Engineer: A lysine on a loop between helices marks our site on holo-[acyl-carrier-protein] synthase from Borrelia turicatae.

The target is: MTKSIGCDIIKVTRFNSFLQNRKKLERFFTQREIENSAMKGKGVLESLAGKFSAKESLIKALSPLINIKIKYSLKDIEIISLPKGNIIFQLHNDIKTLINQMNLKLYLTISHEREYAIAFVIVEN

The starting nanobody is: QLQLVESGGGLVQAGGSMRLSCAASRNINLYIMGWHRQAPGKQRELVAKIVLVVAYYADSVKGRFTISRDNTKNTVYLQMNSLKVEDTAVYYCAAASVLSDDDYWGQGTQVTVSS

Analyst: The structures and binding outcomes here are all computed predictions, not measurements. Numbering is sequential along each chain. That lysine, target K42, meets the binder's CDR3, while CDR2 lies against the neighbouring helices.

Engineer: The first candidate is V53->Y/V98->I. Binder V53 touches target Q20, R22 and L25, and binder V98 touches target L45. Is the pair harmful or helpful?

Analyst: Neither, the predictions suggest, so the starting design remains the current lead. Y53 hydrogen-bonds to target E26 and I98 adds target V44. Binder L52 loses target L25 and I34, perhaps offsetting those gains.

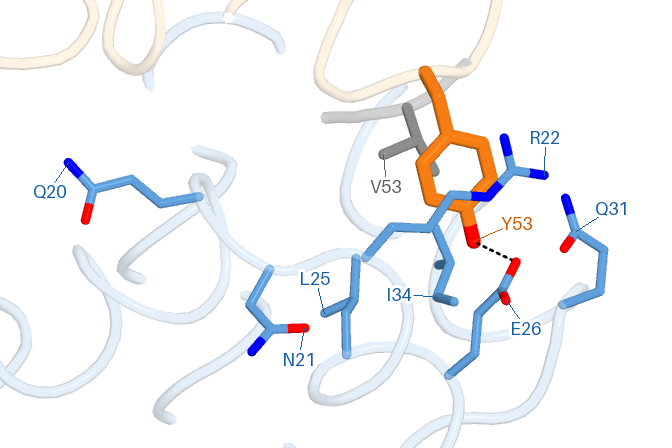
V53->Y near target R22, E26 and I34, with the old side chain gray, the new one orange and target residues blue. Dashes in these pictures mark polar contacts in a single prediction; the description keeps to bonds found in a majority of the models.

Engineer: Binder Y56 touches target A38 and hydrogen-bonds to the M39 backbone. At target K42, binder A96 grazes and D101 makes a backbone hydrogen bond. What is the net effect of Y56->F/A96->E/D101->P?

Analyst: A predicted gain in binding, and all three carry forward. F56 rests on target A38 and M39, while E96 meets target K42 and P101 only brushes it. Phenylalanine may suit that nonpolar patch, and glutamate the lysine's charge, but no swap is isolated.

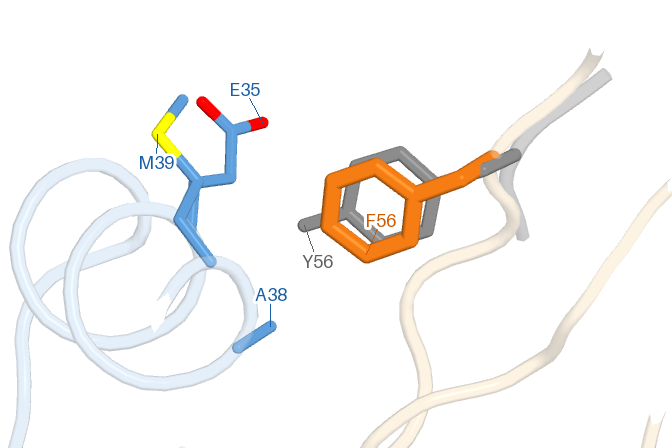
Y56->F beside target E35, A38 and M39.

Engineer: Binder L30 touches target N16, and binder L52 sits among target L19, L25, I34, A38, V44 and L48. Is binding stronger or weaker with L30->F/L52->I?

Analyst: Slightly weaker, as modelled, so the current lead stays. F30 adds target L19 and Q20, but I52 loses target L25 and L48. Isoleucine, branching nearer the backbone, may fit this hydrophobic cluster less well.

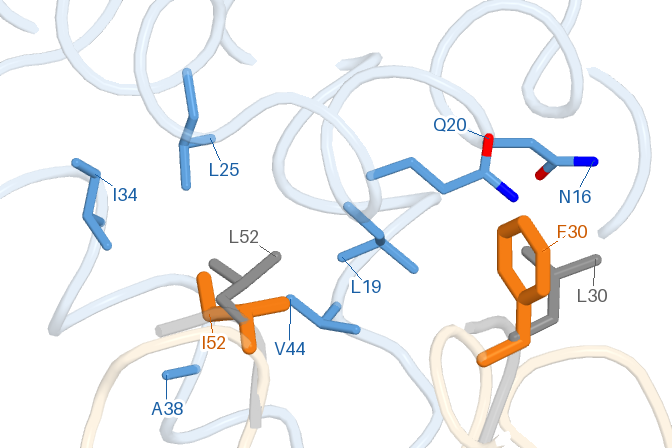
L30->F/L52->I among target N16, L19, L25 and V44.

Engineer: Binder V51 touches target A38 and V44. Binder S97 skims target K42, to which binder S100 makes a backbone hydrogen bond. Does V51->L/S97->Y/S100->E harm or help?

Analyst: It harms predicted binding greatly and is dropped. No reliable bound arrangement emerges, so contacts cannot explain the loss. All three side chains grow, making crowding one possibility.

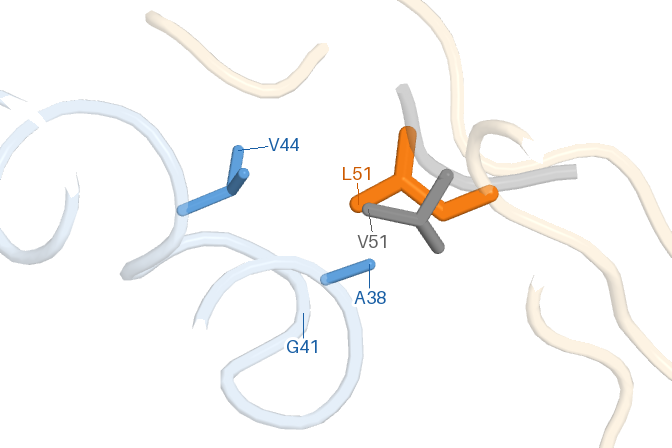
V51->L beside target A38, G41 and V44.

Engineer: Binder V53 touches target R22 and L25, with a backbone hydrogen bond to R22. Binder F56 covers target A38 and M39. What does V53->W/F56->Y do overall?

Analyst: It gives a net loss in computed binding, and neither swap stays. W53 adds target E26 and I34 but lacks the R22 bond, while Y56 regains its bond to target M39. Tryptophan's bulk or the restored hydroxyl could be responsible.

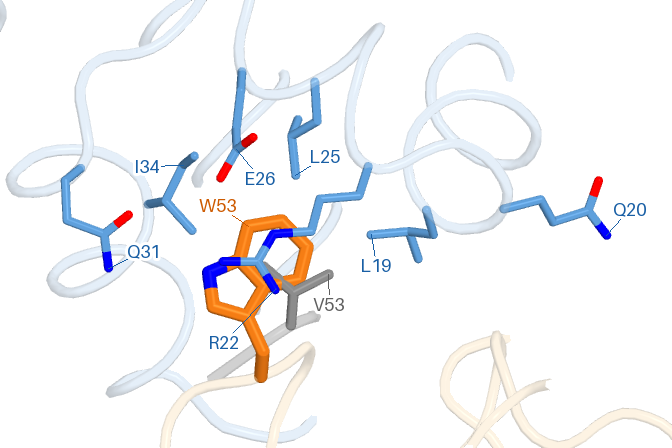
V53->W near target R22, L25, E26 and I34.

Engineer: Binder N29 has a backbone hydrogen bond to target Q20, and binder L30 meets target N16. Stronger or weaker with N29->F/L30->S?

Analyst: Neither; predicted binding is about equal, and the current lead holds. F29 leans on target Q20 and S30 hardly reaches target L19, suggesting the old contacts are replaceable.

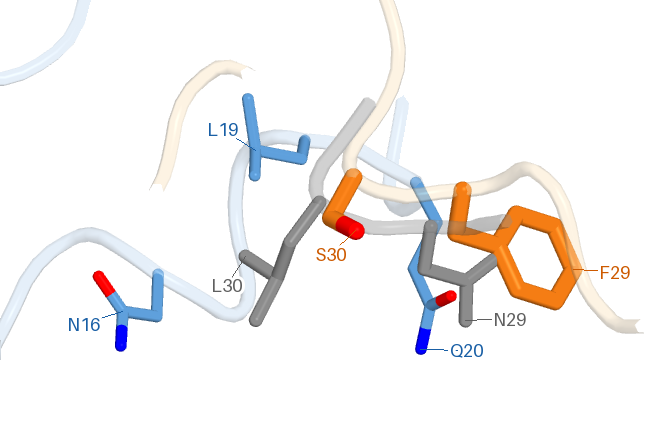
N29->F/L30->S beside target N16, L19 and Q20.

Engineer: Binder E96 lies against target K42, while binder L99 only brushes target N16 and L45. Is E96->A/L99->D harmful or helpful?

Analyst: Harmful, by prediction, so both are dropped. A96 scarcely reaches target K42, and binder V98 loses target L45, although D99 makes a backbone hydrogen bond to target R114. Losing either the acid near the lysine or the nonpolar leucine may matter.

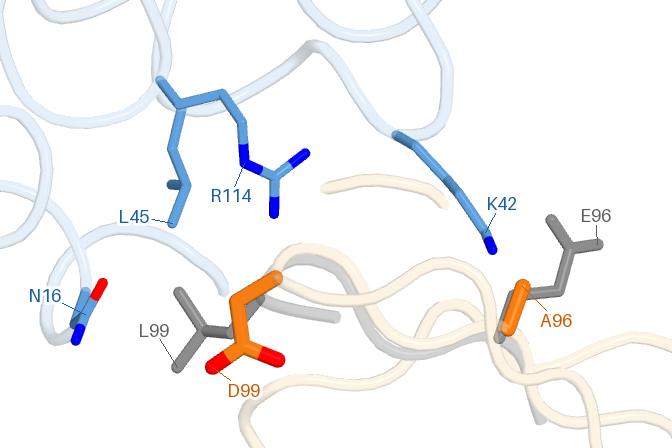
E96->A/L99->D with target N16, K42, L45 and R114.

Engineer: Binder N29 and V53 make backbone hydrogen bonds to target Q20 and R22, respectively. What is the net effect of N29->A/V53->Y?

Analyst: A slight predicted gain, making this the current lead. A29 rests on target Q20. Y53 lies along target R22, L25 and I34 and hydrogen-bonds to E26 and Q31. Those bonds may help, though tyrosine brings no gain in the earlier pairing, where the Q31 bond is absent.

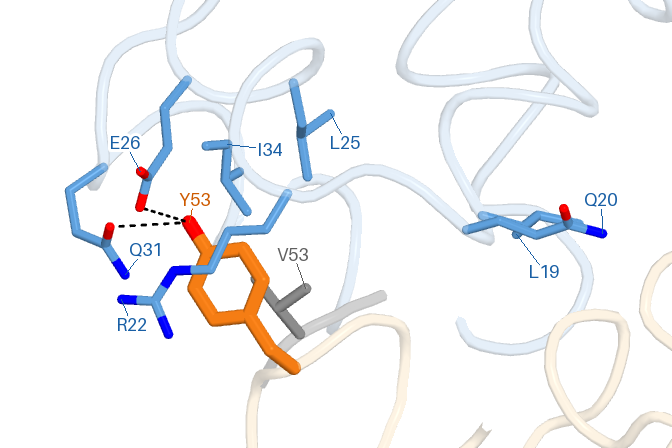
V53->Y among target R22, E26, Q31 and I34.

Engineer: Binder L30 now touches target L19, and binder D103 forms a salt bridge with target K42. Is L30->S/D103->S stronger or weaker?

Analyst: Stronger, as computed, and both swaps are kept. S30 just grazes target L19 and S103 has no lasting contact. However, binder L99 gains target L19 and binder S100 gains a backbone hydrogen bond to target K42, so the smaller residues may let CDR3 settle better.

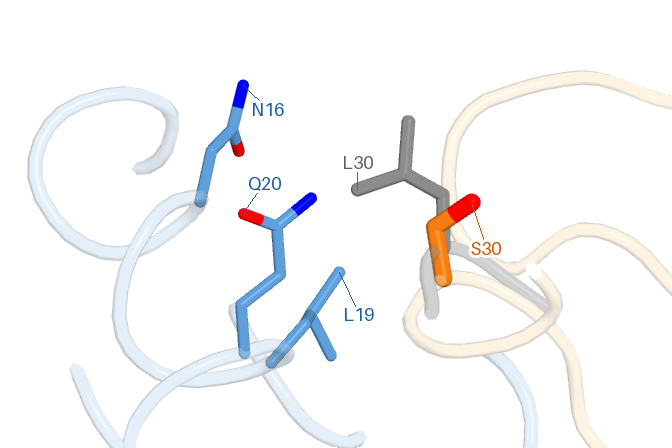
L30->S beside target N16, L19 and Q20.

Engineer: Binder A29 touches target Q20, and binder V98 touches target L19, V44 and L45. Does A29->S/V98->I harm or help?

Analyst: Neither, in the predictions, so nothing carries forward. S29 adds a hydrogen bond to target Q20, and I98 keeps the same partners. The new bond may merely replace one with water.

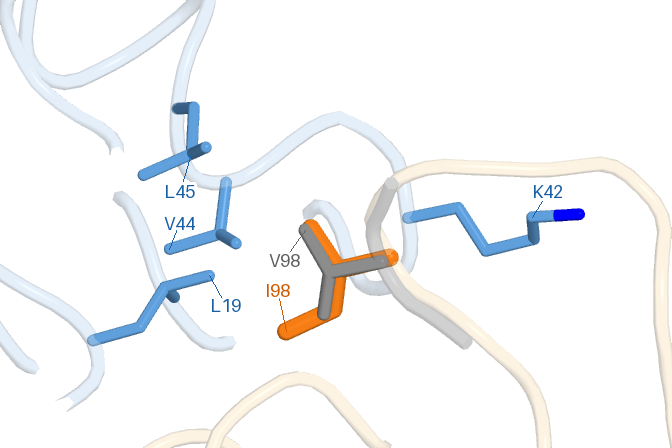
V98->I among target L19, V44 and L45.

Engineer: Binder V98 covers that same patch, and binder L99 shares target L19. What is the net result of V98->M/L99->G?

Analyst: A loss in modelled binding, so the current lead stands. M98 misses target L45 and G99 makes no stable contact. Reduced hydrophobic cover or a floppier loop could explain it.

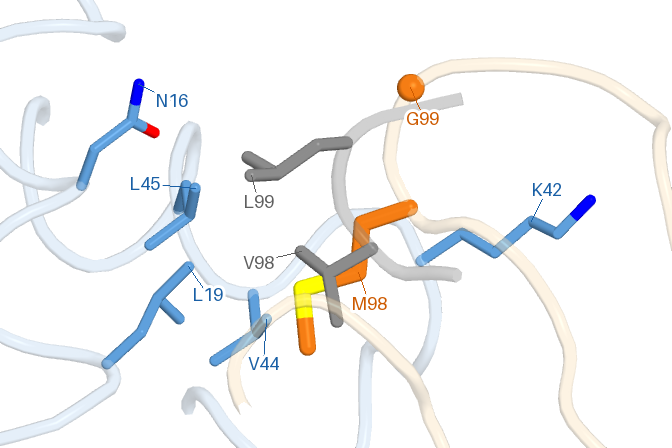
V98->M/L99->G near target L19, V44 and L45.

Engineer: Binder F56 meets target A38 and M39, and binder V98 meets target L19, V44 and L45. Stronger or weaker with F56->M/V98->L?

Analyst: About equal in predicted strength, leaving the current lead unchanged. M56 keeps both partners, and L98 trades target L45 for K42. Both positions seem to accept other nonpolar shapes.

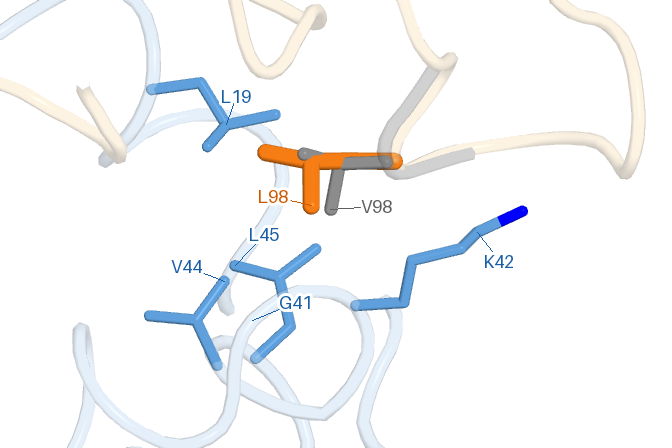
V98->L beside target L19, K42, V44 and L45.

Engineer: Binder A29 touches target Q20, binder A55 has no regular partner, and binder V98 occupies its hydrophobic patch. Is A29->F/A55->G/V98->I harmful or helpful?

Analyst: Neither, as modelled, so none is kept. F29 adds target L19, G55 still lacks a partner, and I98 keeps valine's contacts. These positions appear to tolerate the changes.

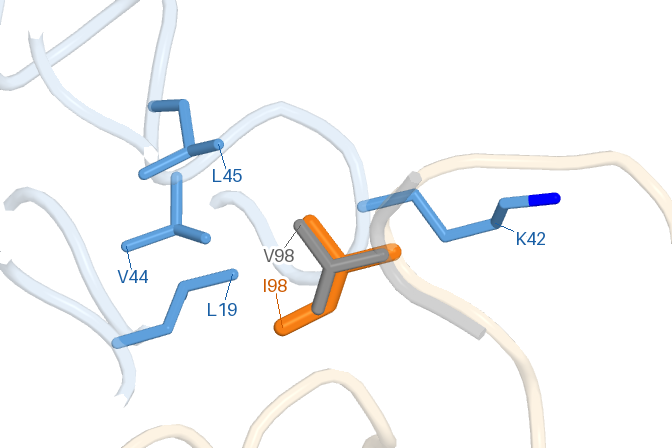
V98->I near target L19, K42, V44 and L45.

Engineer: Binder S30 grazes target L19. Binder Y53 touches target R22 and I34 and bonds to E26 and Q31, while binder V98 sits as before. What is the net effect of S30->F/Y53->V/V98->I?

Analyst: A predicted loss, so the candidate is dropped. F30 meets target L19 and Q20, I98 keeps its patch, and V53 retains only target R22. Since I98 appears in several neutral candidates, the lost tyrosine or the bulk at binder position 30 is the likelier cause.

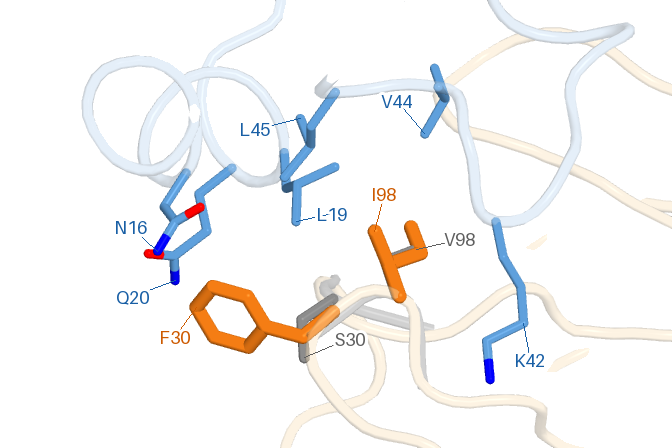
S30->F/V98->I with target L19, Q20, V44 and L45.

Engineer: Which design is best overall?

Analyst: The one carrying N29->A/L30->S/V53->Y/Y56->F/A96->E/D101->P/D103->S. It is predicted to bind far better than the start, with a confidently modelled interface.

Its sequence is: QLQLVESGGGLVQAGGSMRLSCAASRNIASYIMGWHRQAPGKQRELVAKIVLYVAFYADSVKGRFTISRDNTKNTVYLQMNSLKVEDTAVYYCAAESVLSPDSYWGQGTQVTVSS

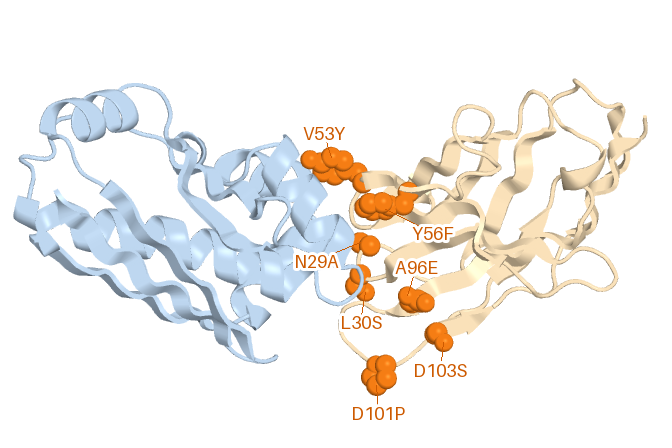
The whole complex, with the target pale blue, the binder pale orange and side chains that differ from the start as orange spheres.

Engineer: What does this target want from a binder?

Analyst: The predictions favor aliphatic side chains at binder positions 51, 52, 98 and 99, covering target L19, A38, V44 and L45. They also favor phenylalanine or methionine at binder 56 against target A38 and M39, and, more tentatively, tyrosine at binder 53 bonding to target E26 and Q31. Target K42 is held by binder I32 and a backbone hydrogen bond from binder S100, so the original salt bridge seems dispensable. Binder position 29 is permissive, while 30 leans small.

Candidates fare worse with phenylalanine at binder 30, tryptophan at 53, or aspartate or glycine at 99, and far worse with 51, 97 and 100 enlarged together. Because every swap comes with others, each single-position preference remains an inference.